# Editing a minibinder against bacterial large ribosomal subunit protein uL29

Target: MKVTELRNYTDDELKRLLEEKKRRLMELRFQHAMGQLRNTSLIEETKRDIARVKTILRERELGIRR

Starting binder: SDKEERGRRIKKLLQRAARKRIAKLEKRLLKGKSEEEVQEKIDVVLSAFDSIDPSDLEDFSDSEVRAVFKELFKIGKNFLFQ

Predicted complex (target, then binder):
Amino acid sequence: MKVTELRNYTDDELKRLLEEKKRRLMELRFQHAMGQLRNTSLIEETKRDIARVKTILRERELGIRR
Amino acid sequence: SDKEERGRRIKKLLQRAARKRIAKLEKRLLKGKSEEEVQEKIDVVLSAFDSIDPSDLEDFSDSEVRAVFKELFKIGKNFLFQ
């Protein structure tokens, strides 16, 4: 997801999205450990989304950006 | 820390639940496969549970723990019956 789209989310929406992405990452890693994941780029995509959401939430906590 | 210990406790809970559920499926699994084949597939599923990083579980509510177990075991169950 694009950073600009994520910045339109409320804090509550970002927190829910963060939890959804964390669960999705666990499911992907589980599939990969079983040899059932063909598209491993989904793991890196999900990790990037998690990092972006965490960054926005931290910026809002610190008052750096909206 | 308390969070690290919580993550480890949740992981152990998932591992125990997986073993219990798999034990209940064992007779059905043997109906099309040798004991060796079944054990190999069970070991793959249990190893996938062992690979879970407990730090990823620290913040899960009880309902989130149940939900994630349901999804992970569904994935493992589908693999077992392939």

All structures and effects here are computed predictions, and none has been confirmed by experiment.

## Helices 3 and 4

Round 1 makes the binder edit S63R, in helix 4, and predicted binding is improved. The serine has no steady contact, whereas arginine is long enough to form a salt bridge with target E19. Binder I52 also settles against target M26, while binder D59 and F60 engage target K22. The new charge pair plausibly steadies this end of the interface. S63R enters the baseline.

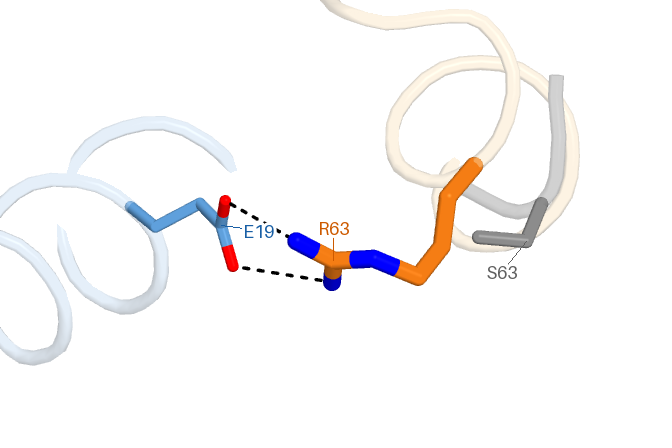
S63R beside target E19, with the old side chain gray, the new one orange and target residues blue. These views use one predicted model apiece and draw its polar contacts as dashes; the text counts only contacts that most of the models share.

Round 2 combines V44I in helix 2 with I75L and F79V in helix 4. Computed binding goes down, so the baseline stands. The edited positions keep their partners: target M34 for 44, E27, F30 and Q31 for 75, and M34 and Q36 for 79. Binder R63 loses its bridge to target E19, a distant change that these local contacts do not explain.

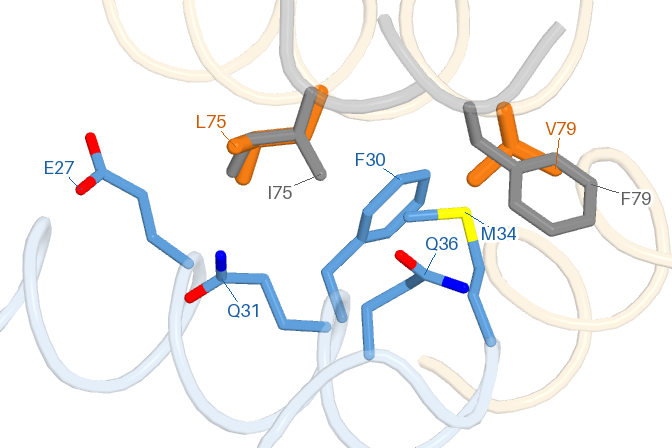
I75L and F79V with target E27, F30, Q31, M34 and Q36.

Round 3 tries D56E in helix 3, F60Y in the following loop, and R63F. The variant is expected to be a much weaker binder and is set aside. E56 still pairs with target R29, but Y60 only grazes target R23 and M26, where F60 rests against K22 and M26. Uncharged F63 cannot bridge to target E19, and binder I52, D59 and E64 lose contacts too. Much of what round 1 added is undone.

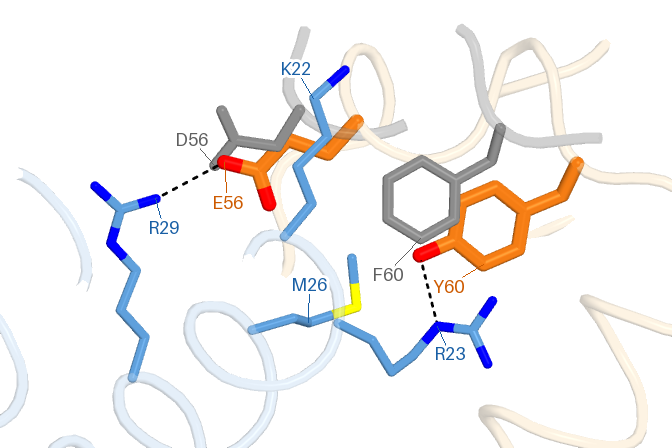
F60Y and D56E with target K22, R23, M26 and R29.

With E64K, A67G and E71N, all in helix 4, round 4 is far less likely to bind, by the model, and is dropped. In the baseline, binder E64 and E71 lie near like charges, target E19 and E27, and A67 brushes target R23. Removing repulsion looks attractive, but no reliable placement emerges to show new contacts. Glycine may loosen the helix, though its effect is not isolated.

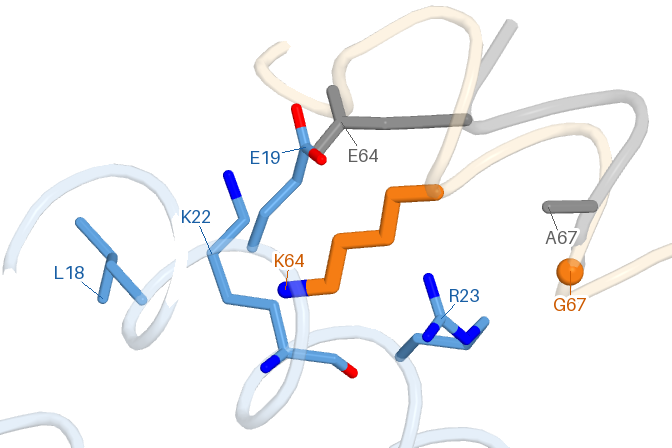
E64K and A67G laid onto the earlier pose, near target L18, E19, K22 and R23.

## The patch around target M34

Round 5 brings S51K in helix 2 together with G76A and F79V in helix 4. Predicted binding is reduced, and none is kept. Position 51 still only skims target A33. Alanine at 76 firms up a faint contact with target F30, and V79 retains target M34 and Q36. Binder F60, however, leaves target K22 and M26, which may outweigh the local gain.

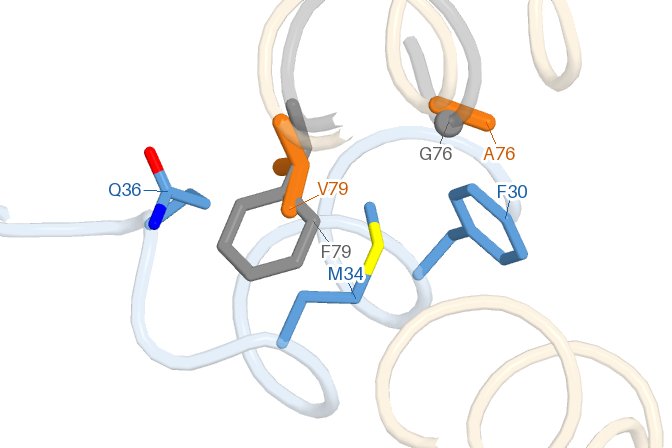
F79V and G76A with target F30, M34 and Q36.

In round 6, V44I and F79V return with V68L in helix 4, and computed binding goes up. I44 and V79 keep their predecessors' contacts around target M34. L68 rests on target M26 alone, where valine also meets R23, and binder D56 gains contact with that methionine. Leucine may fit its flexible, nonpolar side chain better, but V68L is never tested alone. All three edits join the baseline.

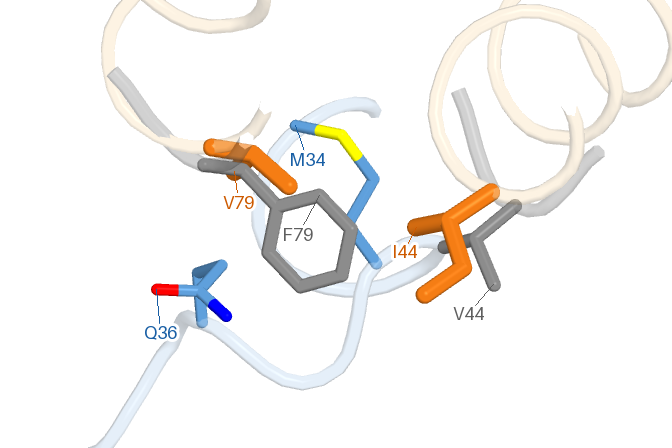
F79V and V44I with target M34 and Q36.

Round 7 makes the single edit V79D, which is expected to hurt badly and is discarded. Valine lies against target M34 and Q36, while aspartate holds no steady contact. The bridge from binder D59 to target K22 also goes. A carboxylate is costly to strip of water, so this site probably needs a nonpolar side chain.

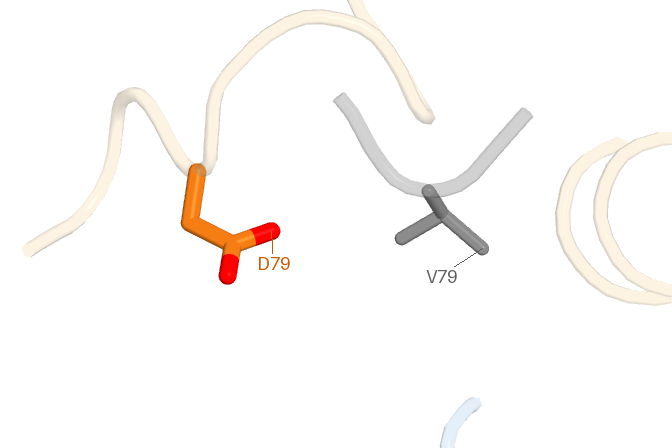
V79D, with the old binder laid onto the new pose and no target residue close enough to draw.

## Around target M26, E27 and F30

Round 8 tests D56F and L57V in helix 3 with A67Q in helix 4. Computed binding falls sharply, leaving the baseline as it is. F56 spreads over target L25, M26 and R29 but gives up the R29 salt bridge. The shorter V57 scarcely reaches target M26, while Q67 gains a firmer contact with target R23. Binder F60 and E64 lose target K22, and binder E71 slips off target E27. The added surface apparently cannot cover these losses.

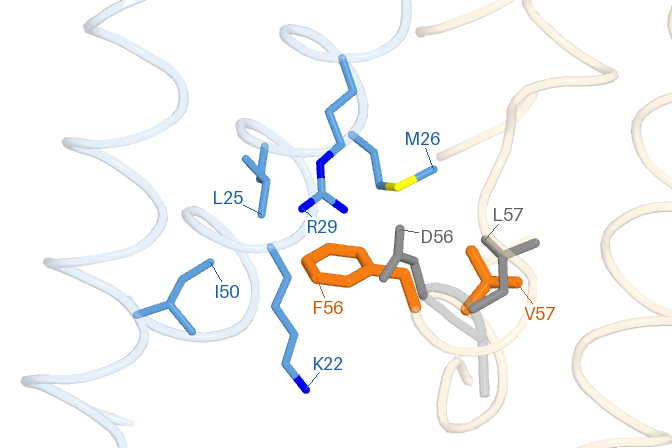
D56F and L57V with target K22, L25, M26, R29 and I50.

Round 9, with S47K and F49Y in helix 2 plus R63K, is expected to be a far weaker binder and is not kept. Position 47 has no lasting contact either way, and Y49 meets target F30 as phenylalanine does. K63 keeps the charge yet loses the bridge to target E19, and binder E64 loses its bridge to target K22. Arginine's reach and broad charged tip may matter beyond charge alone.

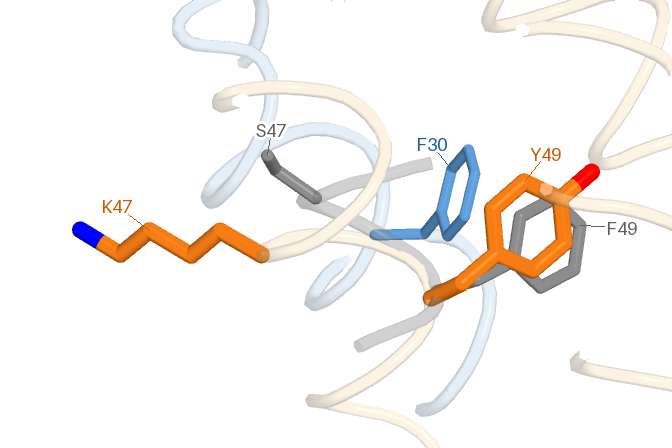
F49Y and S47K with target F30.

Round 10 introduces the loop edit D59N along with L68I and E71S. The model makes it less likely to bind, and the baseline stays. Neutral N59 loses both the salt bridge and the backbone hydrogen bond to target K22. I68 touches target R23 as well as M26, and S71 trades repulsion from target E27 for a hydrogen bond. Binder V45 gains target M34, but binder D56, F60 and R63 lose contacts, so the weakened K22 end may dominate.

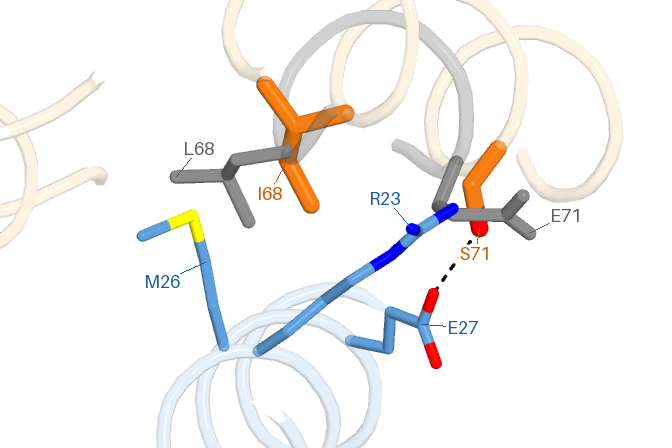
L68I and E71S with target R23, M26 and E27.

In round 11, I75Y alone reduces predicted binding and is set aside. Tyrosine meets the same target residues as isoleucine: E27, F30 and Q31. Further away, binder F60 and E64 release target K22. The bulkier ring may shift helix 4 enough to disturb its other end.

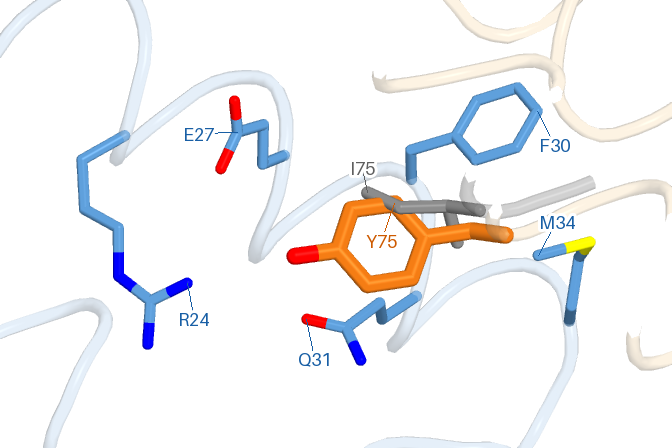
I75Y with target R24, E27, F30, Q31 and M34.

Round 12 applies I44Y, L68Y and, also in helix 4, L72H. Computed binding drops steeply, and the edits are discarded. The baseline's aliphatic side chains cover target M34 from 44, M26 from 68, and E27 and F30 from 72. The variant's position is too uncertain to read contacts from, but rigid, partly polar rings may fit these sites poorly.

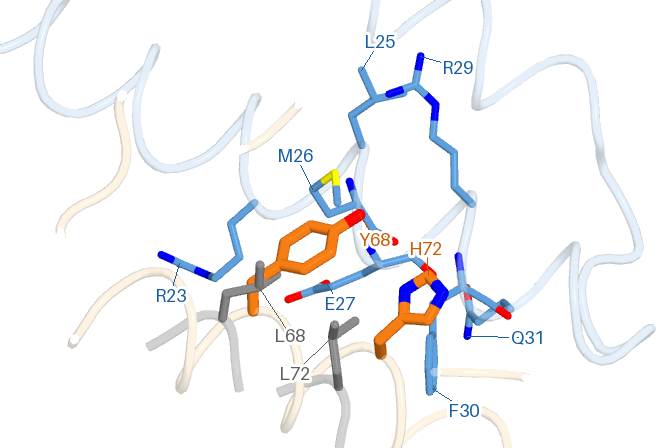
L68Y and L72H laid onto the earlier pose, near target R23, M26, E27 and F30.

## The charged contacts

Round 13 combines F49E, D56Q and R63E, and predicted binding is greatly reduced. The baseline is retained. No dependable arrangement emerges, so only the chemistry can be read: the edits remove the ring facing target F30, neutralize the partner of target R29, and put a like charge opposite target E19. Any of these could contribute.

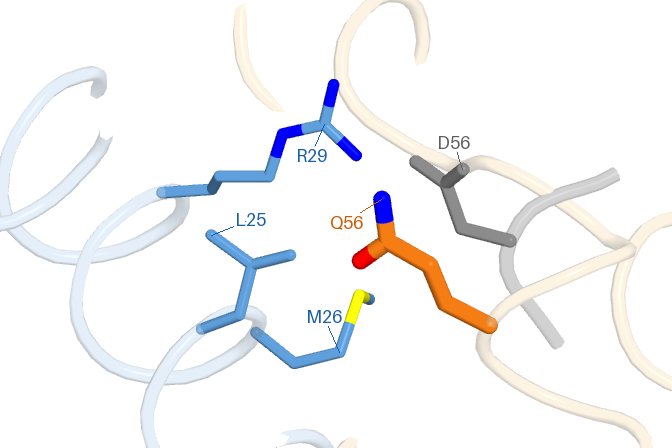
D56Q with target L25, M26 and R29.

Round 14 pairs A48S in helix 2 with D59S and E64D. Together they are expected to hurt greatly, and none carries forward. S48 keeps target F30 and M34 but brings a hydroxyl to a nonpolar patch. S59 swaps target K22 for a hydrogen bond to E19, and the shorter D64 abandons both, only brushing target R23. Binder F60 shifts from target K22 to R23, and binder R63 loses its bridge. New contact between binder V45 and target M34 seems little compensation for the dismantled charge network.

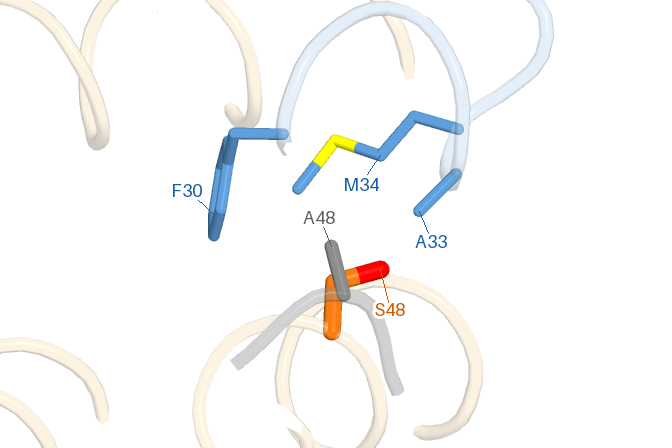
A48S with target F30, A33 and M34.

With D56G, E64S and E71D, round 15 is much less likely to bind, by the model, and is dropped. The model cannot settle on a placement. The edits remove the acids that bridge to target R29 and K22, while position 71 keeps a negative charge. Binder E64 may therefore be useful despite lying near target E19.

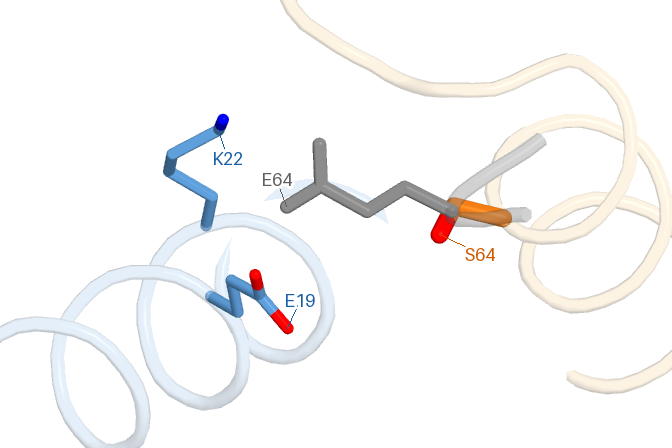
E64S laid onto the earlier pose, near target E19 and K22.

## Helix 4 opposite target R23 and E27

Round 16 makes G32Q in helix 1, E71S and I75L, and predicted binding is improved. Position 32 has no steady target contact before or after, and L75 keeps target E27, F30 and Q31. S71 stays against target E27, replacing repulsion with a hydrogen bond. That is a plausible benefit, although E71S and I75L each appeared earlier in variants predicted to be weaker, and no edit is isolated here. All three pass into the baseline.

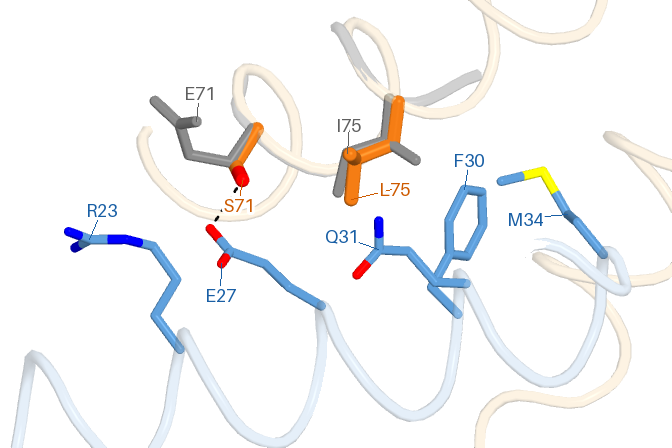
I75L and E71S with target R23, E27, F30, Q31 and M34.

Round 17 tries A67T, and predicted binding is essentially unchanged. Threonine sits against target R23, which alanine only grazes, but the fuller contact seems to add little. The baseline keeps alanine.

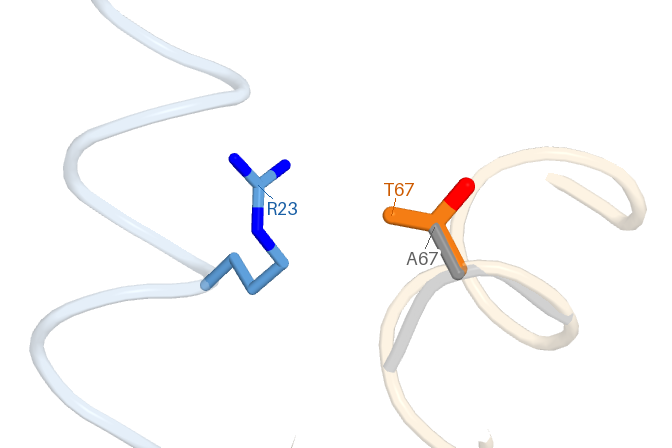
A67T with target R23.

Round 18 introduces A67W, L68Y and S71Y. Computed binding goes far down, and the baseline stands. W67 finds no steady partner, Y68 stays on target M26, and Y71 touches target E27 without the hydrogen bond. Binder D59 loses its backbone hydrogen bond to target K22, binder R63 its bridge to target E19, and binder L72 its contact with target E27. The clustered rings may crowd this face of the helix.

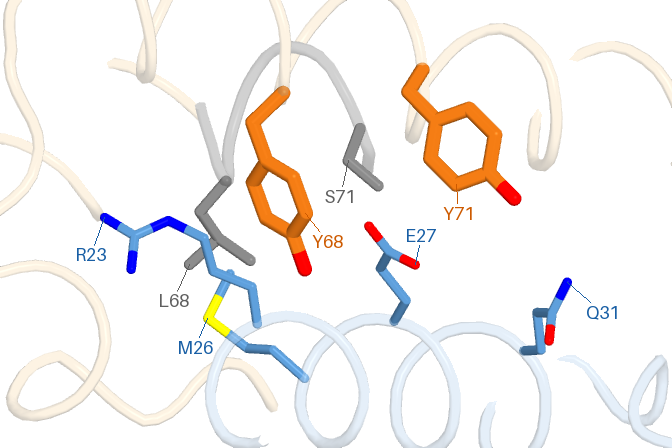
L68Y and S71Y with target R23, M26, E27 and Q31.

## The whole interface

The best design comes from round 16 and carries G32Q, V44I, S63R, V68L, E71S, I75L and F79V. It has a confidently modelled interface and is expected to be a far stronger binder than the start.

Final binder: SDKEERGRRIKKLLQRAARKRIAKLEKRLLKQKSEEEVQEKIDIVLSAFDSIDPSDLEDFSDREVRALFKSLFKLGKNVLFQ

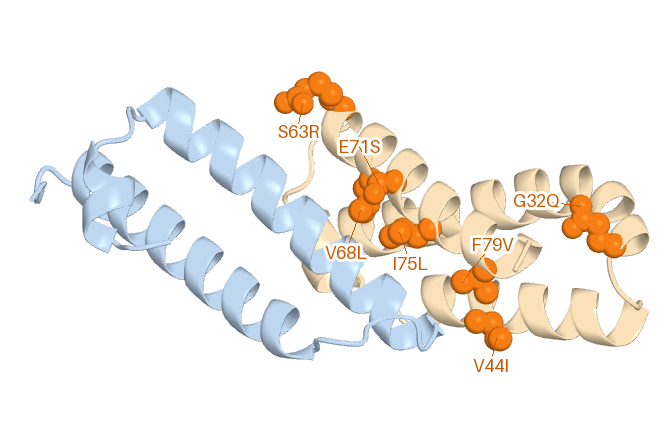
The final complex, with the target pale blue, the binder pale orange and side chains that differ from the start as orange spheres.

The predictions favor nonpolar cover for the target's helical face. Binder I52, L57 and L68 surround target M26; A48, F49, L72 and L75 meet target F30; and I44, A48 and V79 cover target M34.

Around that core, they favor matched polar partners: binder R63 for target E19, D59 and E64 for target K22 with F60 alongside, and D56 for target R29. Binder S71 hydrogen-bonds to target E27, and Q82 to target Q36.

Single edits support arginine at 63 and argue against aspartate at 79 and tyrosine at 75. Combined edits suggest, less certainly, avoiding large rings at 68 and 71 and the removal of acids at 56, 59 and 64. Extra contact with target R23 shows no clear benefit, whereas lost contacts with target E19 and K22 repeatedly accompany weaker predicted binding.